The target is a Post-SET domain-containing protein from an Actinomycetes bacterium, possibly a single domain of it.

Target sequence: MIERKTVGNQVVVDERSARLAANEAVFRAGNELIGKATRGLSDRTEFLCECGDPHCFRRVELSAEEYEAVRSHPARFLVVPGHEDLTAGEVVVEERGQWTVVEKRGGEREIVERSNPRAS

Starting nanobody, numbered sequentially along the chain: DVQLVESGGGSVQAGGSLRLSCAASGRTSDILLMAWFRQAPGKEREFVVAIDTSDGSTSYADSVKGRFTISVDNAKDTVYLQMNSLKPEDTAVYYCAALPLYPETLSAFFYWGLGTQVTVSS

A model of the two together, with the target as the first chain:
Amino acid sequence: MIERKTVGNQVVVDERSARLAANEAVFRAGNELIGKATRGLSDRTEFLCECGDPHCFRRVELSAEEYEAVRSHPARFLVVPGHEDLTAGEVVVEERGQWTVVEKRGGEREIVERSNPRAS
Amino acid sequence: DVQLVESGGGSVQAGGSLRLSCAASGRTSDILLMAWFRQAPGKEREFVVAIDTSDGSTSYADSVKGRFTISVDNAKDTVYLQMNSLKPEDTAVYYCAALPLYPETLSAFFYWGLGTQVTVSS
Repeated sequence: MIERKTVGNQVVVDERSARLAANEAVFRAGNELIGKATRGLSDRTEFLCECGDPHCFRRVELSAEEYEAVRSHPARFLVVPGHEDLTAGEVVVEERGQWTVVEKRGGEREIVERSNPRAS
Repeated sequence: DVQLVESGGGSVQAGGSLRLSCAASGRTSDILLMAWFRQAPGKEREFVVAIDTSDGSTSYADSVKGRFTISVDNAKDTVYLQMNSLKPEDTAVYYCAALPLYPETLSAFFYWGLGTQVTVSS
């Protein structure tokens, strides 16, 4: 699933995909706050799975360096292995056994980049 | 642990207003973020608004921006959602969520309230 229809200068994103992207961005915002609050206190921190499923309560343990690597790319998200949703226009870019990194493609990418807390 | 109790739901006509409250109790001193989600009949639960409790910055879903306002009363560990210009599409169970961080284990959990019903009739 690689493209959405473009109407004029806008990318059209279906309602489900837009809902998932918004949910994922909230869990990313939560993880940013977790990382900020725990910096310098521990080598490893439990972060939230960012799969966008509001019933997912799973967490993954990363070092600060590992977490920062995920956050250095504005459309990348951290999920429990198997929680990736390739039908929602994302691709797997890294598999680490304990966590998987996905990258949003298509119209959802604009939504998550617009809400990126690190955008200046 | 954190307990969340929502209130203020009810029935209104389209164009009306409601104010929801969410009172947090228990271990509330380390809450990083509070949020509202909603679940309409036949749909998945969706994000509405979040607030960073340290600096008051907010993020709203596009569907509610300009109509809904979140605010917090830190003295009472309570967050409010002012909902104006309500539409039938806003009909849902509204859930409060909080993300406490526990410093002794450096772990965080999302906690959810039981929800409060909002019904907007046309």

All structures and effects on binding described here are computed, not measured.

## Trial 1: L32R

The starting design is the first template, the design that is mutated and used for comparison. Its CDR1 residue L32, which rests on the target's helical L33 and I34, becomes arginine. The predicted interaction with the target is greatly weakened. R32 only grazes target L33, and binder L99 loses I34. A charged side chain probably suits this nonpolar patch poorly.

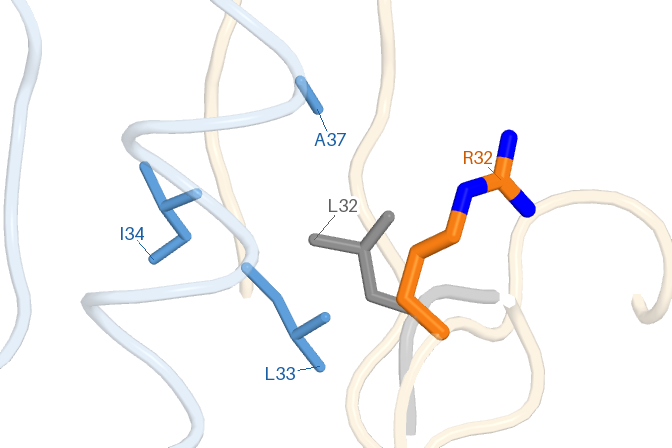
L32R beside target L33, I34 and A37, with the old side chain gray, the new one orange and target residues blue. These views use one predicted model apiece and draw its polar contacts as dashes; the discussion ignores those that don't recur across predictions.

## Trial 2: D52F, L106G, F109Y

In CDR2, D52 touches target L33; in CDR3, L106 lies against target T38, L41 and S42, and F109 against R59. With D52F, L106G and F109Y in place, the target is predicted to be engaged far worse than by the template. No reliable binding arrangement emerges. Losing the leucine's packing may contribute, but the mutations cannot be separated.

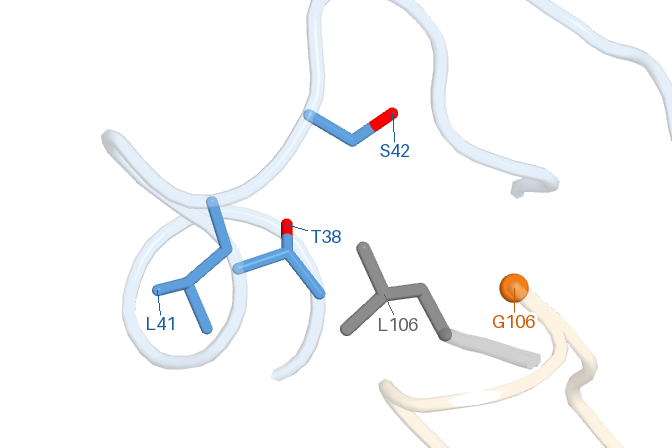
L106G laid onto the template's pose, near target T38, L41 and S42.

## Trial 3: L101R, L106F

Both CDR3 leucines touch target T38, and L106 also reaches the loop residues L41 and S42. The L101R, L106F variant is expected to be much less able to bind. Its position on the target is uncertain, so contacts cannot show whether the new charge or the bulkier ring matters more.

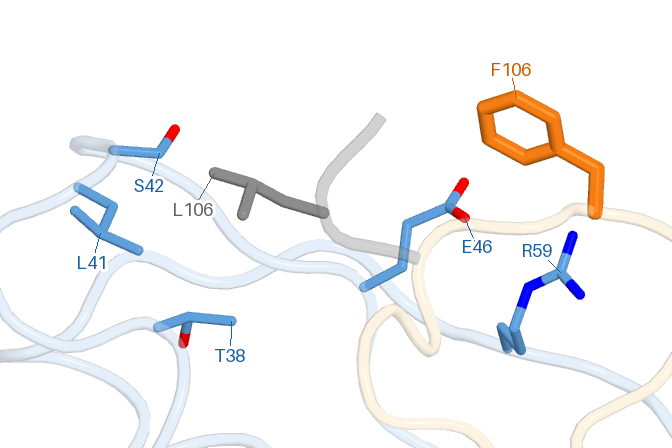
L106F laid onto the template's pose, with target T38, L41, S42, E46 and R59.

## Trial 4: L99W, L106Q, F110L

These mutations replace CDR3 residues L99, which packs against target G30, I34 and L48; L106, at the loop around S42; and F110, on F27 and L48. Judged against the template, the variant's modelled hold is looser.

The nanobody docks differently. W99 touches I34 and hydrogen-bonds to the target's E46 backbone, Q106 makes backbone hydrogen bonds with target S42, D43 and R44, and L110 moves to L48 and R59. The new bonds apparently do not repay the original packing on G30 and F27.

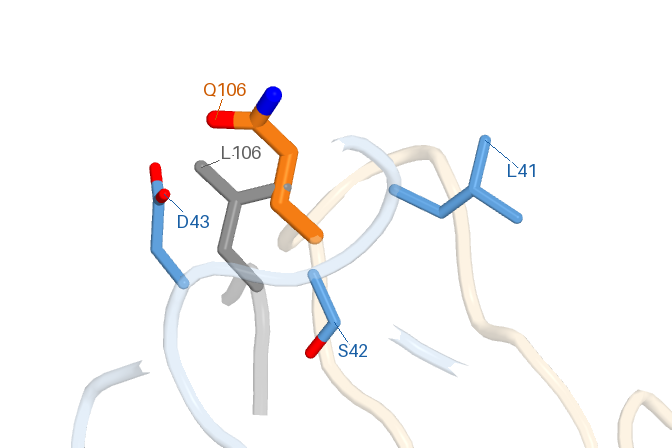
L106Q near target L41, S42 and D43, with the template laid onto the new pose.

## Trial 5: L32M

Methionine replaces the leucine lying on target L33 and I34. Predicted affinity goes down. M32 keeps both partners, while target I34 loses binder L99 and gains L101. Nonpolar character alone seems insufficient here, and leucine's branched shape may fit better than a flexible chain.

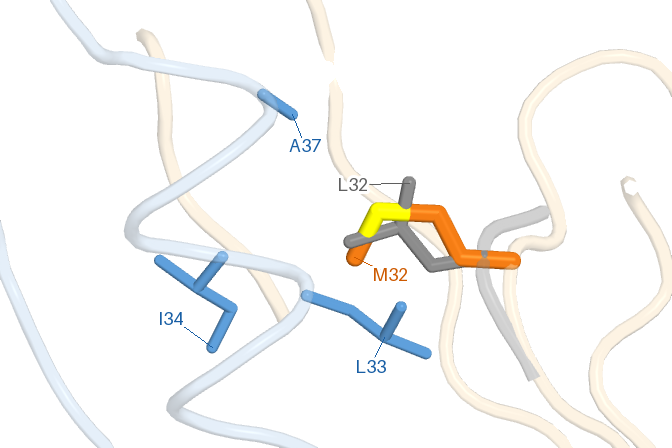
L32M with target L33, I34 and A37.

## Trial 6: L32R, L106G, F110W

The residues replaced are L32, on target L33 and I34; L106, on T38, L41 and S42; and F110, on F27 and L48. Together the mutations make computed binding weaker.

The pose changes: R32 meets target A37, G106 makes backbone hydrogen bonds with S42, D43 and R44, and W110 sits on the target's I34 and E46. Because the tryptophan is away from F27, this says little about how it would fit the original site.

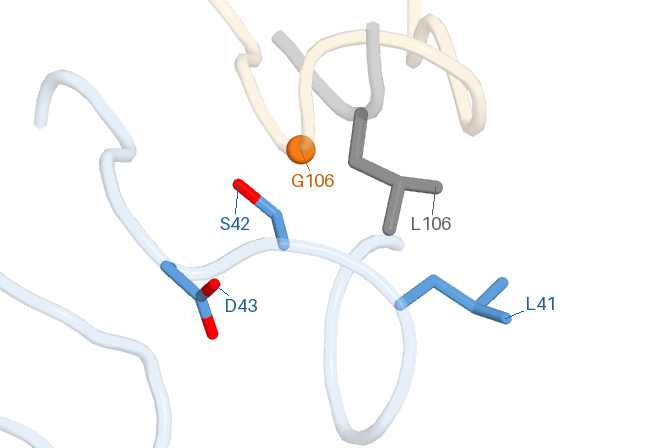
L106G near target L41, S42 and D43, with the template laid onto the new pose.

## Trial 7: L32I, D52W, L106W

Binder L32 and D52 share target L33, L32 also touches I34, and L106 covers T38, L41 and S42. In the L32I, D52W, L106W variant, the modelled interaction is severely weakened. There is no dependable pose. The tryptophans may crowd the interface, although the altered branching at position 32 could also matter.

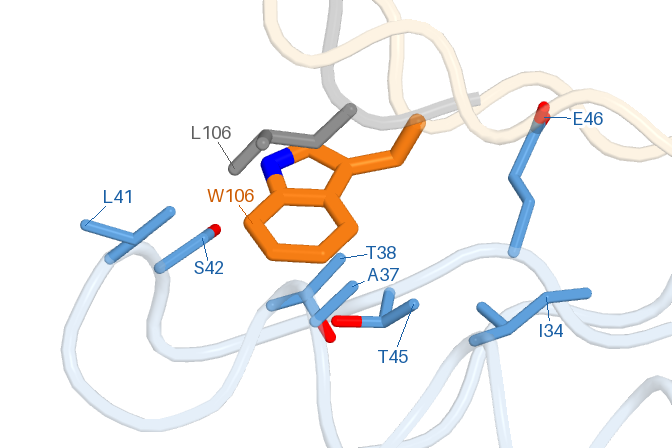
L106W laid onto the template's pose, among target residues including T38, L41 and S42.

## Trial 8: L33G, L99F, F110I

The binder's L33, in CDR1, touches the target's L33, while L99 lies on G30, I34 and L48, and F110 on F27 and L48. With L33G, L99F and F110I in place, predicted engagement is worse than the template's.

G33 hardly reaches the target, F99 lies on target G30 and L33, and I110 keeps the old partners. The binder shifts, gaining salt bridges from D52 and D55 to target K36 but losing framework contacts with E15, R19 and N23. Reshaping the nonpolar contacts may pull the framework out of place.

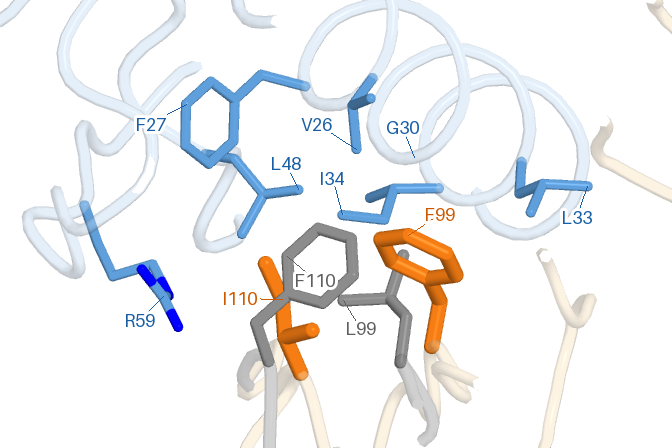
L99F and F110I with target residues including F27, G30, L33, I34 and L48.

## Trial 9: L101W, S107R, A108W

In CDR3, L101 touches target T38, S107 brushes target E46, and A108 touches I34. The L101W, S107R, A108W variant is expected to be better able to bind, and it becomes the template.

W101 covers target A37 and T38. R107 forms a salt bridge with target E46, though near the like-charged R59. W108 spans the target's I34, E46, F47, L48 and R59, with hydrogen bonds involving the backbone at E46 and R59. Filling this space between helix and strands plausibly outweighs the contacts given up by L99, L106 and F109, but no mutation is tested alone.

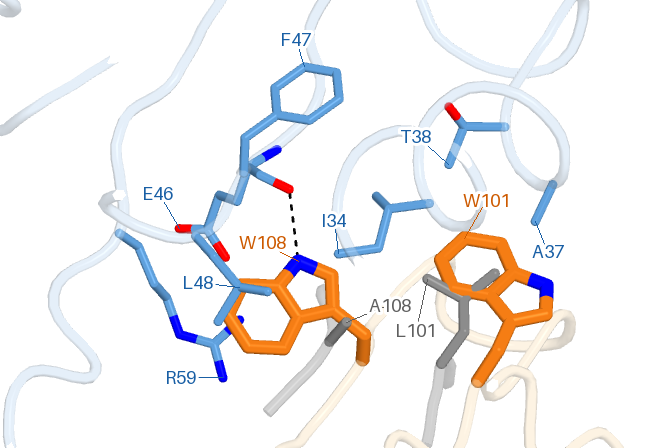
A108W and L101W with target I34, A37, T38, E46, F47, L48 and R59.

## Trial 10: L32Q

Glutamine replaces L32, still packed against target L33 and I34. Against the new template, the predicted hold is far looser. No trustworthy pose is found. Together with arginine and methionine, this suggests that the site needs both leucine's shape and its nonpolar surface.

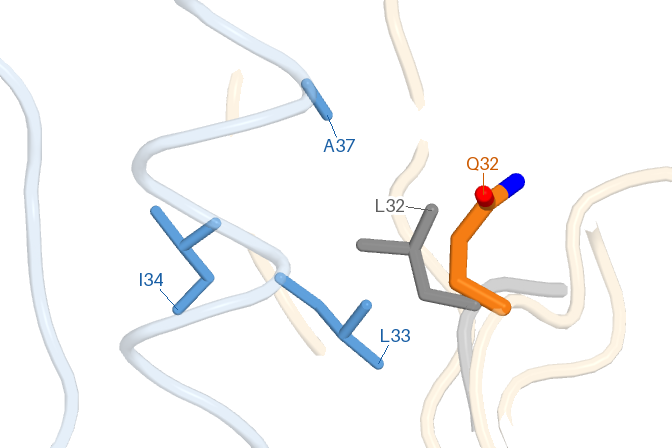
L32Q with target L33, I34 and A37.

## Trial 11: L106M, R107Y

L106 now touches only target L41, and R107 pairs with target E46 close to R59. With L106M and R107Y, computed affinity drops sharply. M106 reaches T38, L41 and S42, and Y107 packs against and hydrogen-bonds to R59. The lost salt bridge is a plausible cause despite these added contacts, though the methionine may share responsibility.

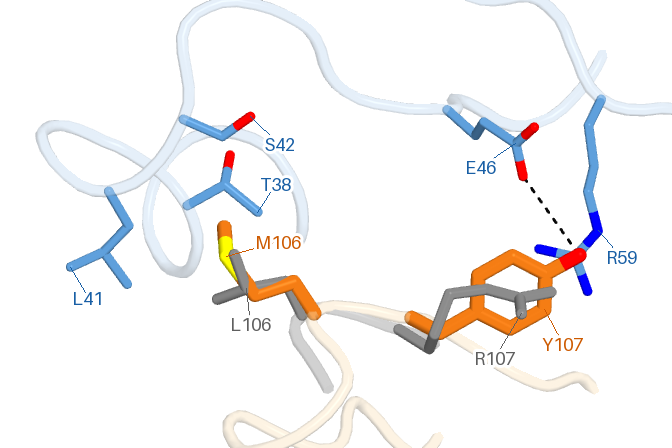
L106M and R107Y with target T38, L41, S42, E46 and R59.

## Trial 12: S54G

S54, in CDR2, has no lasting contact with the target. S54G makes essentially no difference to predicted binding, and the template keeps its serine. Glycine makes no steady contact either, consistent with a position outside the interface.

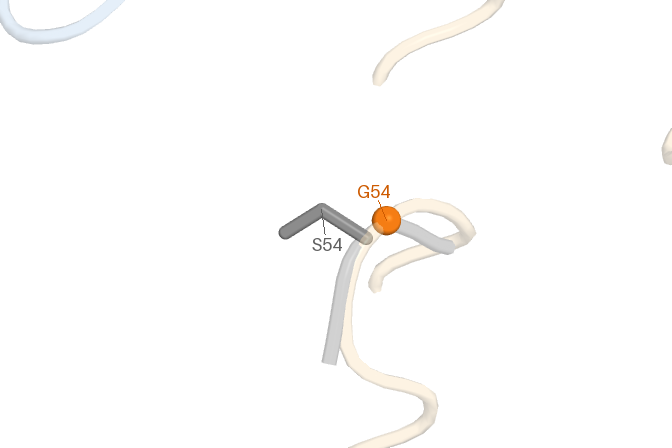
S54G, with no target residue close enough to draw.

## Trial 13: D52F, W108A

D52 touches target L33, while W108 stretches from target I34 across the strand residues to R59. In the D52F, W108A variant, the predicted interaction is much weakened.

F52 packs against target A29 and L33, but A108 retains only I34, and binder L99 loses that residue. New framework salt bridges to target R16 and R19 do not compensate. Removal of the tryptophan is the likeliest explanation, although D52F also appeared in trial 2 and may carry its own cost.

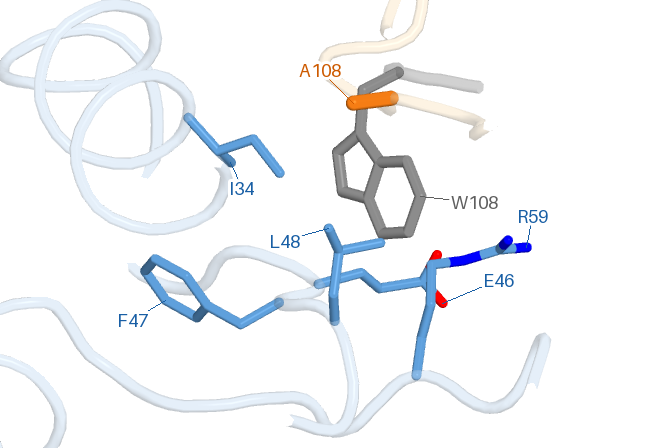
W108A with target I34, E46, F47, L48 and R59.

## Trial 14: L33Y

Tyrosine replaces binder L33, which lies on the target's A29 and L33. With L33Y in place, modelled engagement is far worse than the template's. The variant cannot be placed with confidence. A larger ring with a polar tip may not fit so close to the helix.

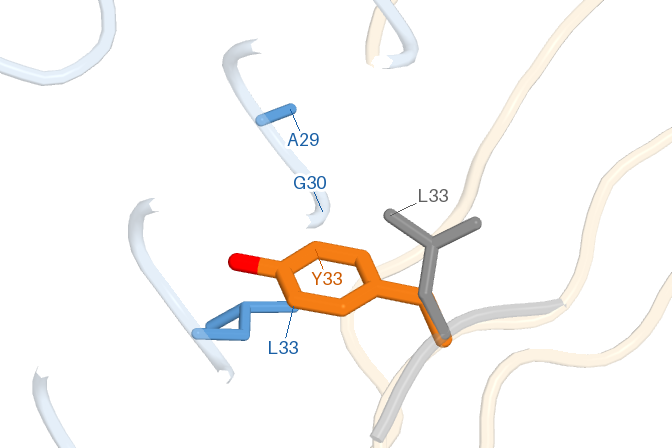
L33Y laid onto the template's pose, with target A29, G30 and L33.

## Trial 15: A50K, F110N

A50, in CDR2, only skims target V26, and F110 now packs against target F27 and F57. The A50K, F110N variant is expected to be far less able to bind. It yields no credible pose. Both mutations bring polar groups to nonpolar surfaces, and either could be responsible.

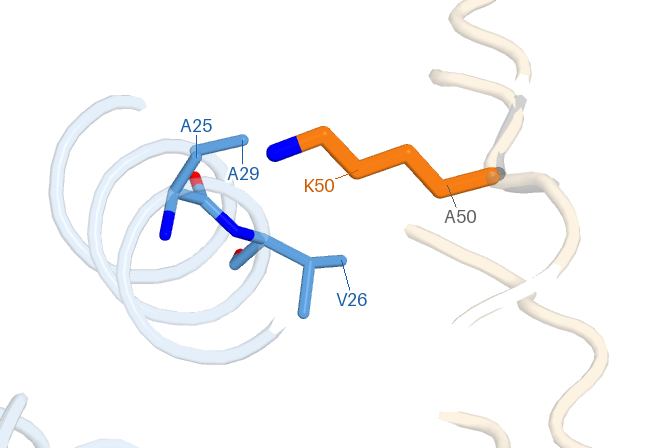
A50K laid onto the template's pose, with target A25, V26 and A29.

## Trial 16: P100A

P100 sits in CDR3 between L99 and W101, without steady target contact of its own. Judged against the template, the P100A variant's predicted hold is firmer, and the mutation is carried forward. A100 also stays off the target, so contacts do not explain the gain. Removing proline's backbone constraint may let its neighbours settle better.

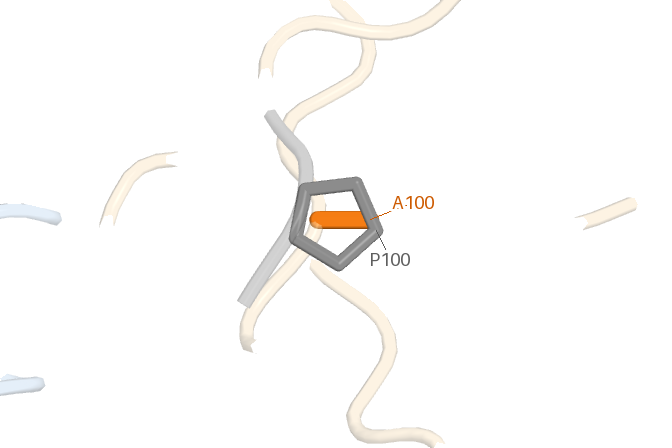
P100A, with no target residue close enough to draw.

## Trial 17: T53V, F110W

T53, in CDR2, makes no persistent target contact, while F110 rests on target F27 and F57. With T53V and F110W, predicted affinity goes up, and both join the template.

V53 remains off the target, and W110 keeps both aromatic partners. Binder L99 regains target L48, R107 packs against target E46, and W108's hydrogen bond moves from the target's E46 backbone to that of F47. The larger ring may tighten this cluster, but an indirect contribution from V53 cannot be excluded.

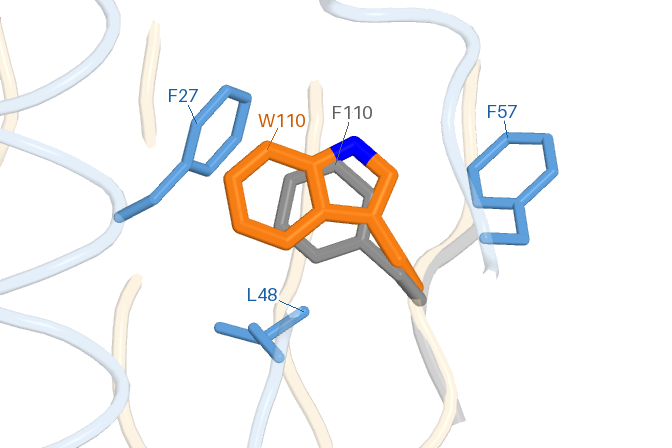
F110W with target F27, L48 and F57.

## Trial 18: F109D

Aspartate replaces F109, a CDR3 residue now only lightly touching target R59. The mutation makes predicted binding weaker. D109 forms a salt bridge with R59 and W108 gains target A37, but W101 loses A37 and T38, and L106 loses L41. The phenylalanine may support a loop shape worth more than the ion pair.

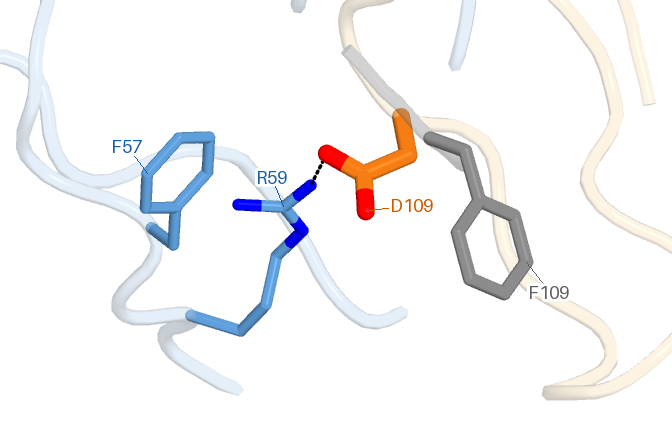
F109D with target F57 and R59.

## The resulting design

The best design comes from trial 17 and carries T53V, P100A, L101W, S107R, A108W and F110W. It is predicted to bind far better than the starting nanobody, with a confidently modelled interface.

Final sequence: DVQLVESGGGSVQAGGSLRLSCAASGRTSDILLMAWFRQAPGKEREFVVAIDVSDGSTSYADSVKGRFTISVDNAKDTVYLQMNSLKPEDTAVYYCAALAWYPETLRWFWYWGLGTQVTVSS

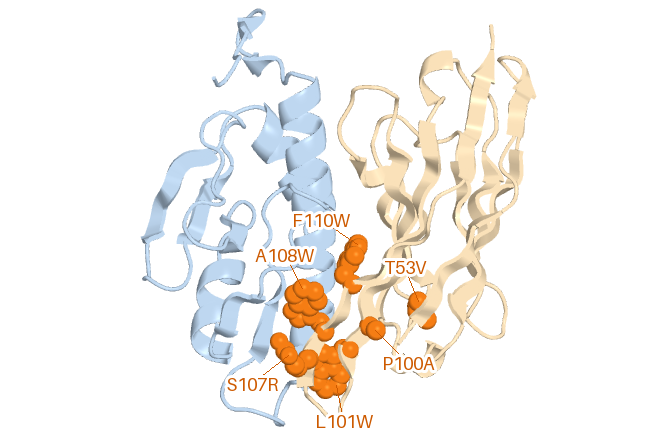
The whole final complex, target pale blue and binder pale orange, with side chains that differ from the start as orange spheres.

## What this target wants

The predictions favor nonpolar coverage of the target helix from V26 to T38 and of the adjoining strands. Leucine is preferred at binder position 32, on target L33 and I34, and over tyrosine at position 33. L99 covers G30, I34 and L48. The best modelled CDR3 has tryptophans at 101, on I34, A37 and T38; at 108, between I34 and the strands; and at 110, on F27 and F57. It also has arginine at 107, opposite target E46. These CDR3 gains came in combinations, so individual credit is uncertain, whereas alanine at 100 helps on its own.

The framework contacts are present in both the starting and best models and look worth preserving: binder K43 pairs with target E15, D62 pairs with R114, and binder R45 and F47 hydrogen-bond through their backbones to N23.

The predictions argue against polar groups on the nonpolar patches, extra bulk at binder position 33, and a small residue at 108. Every variant replacing L106 or D52 fared worse, though always alongside other mutations. New salt bridges and hydrogen bonds are not favored when they come at the expense of existing packing or the original pose.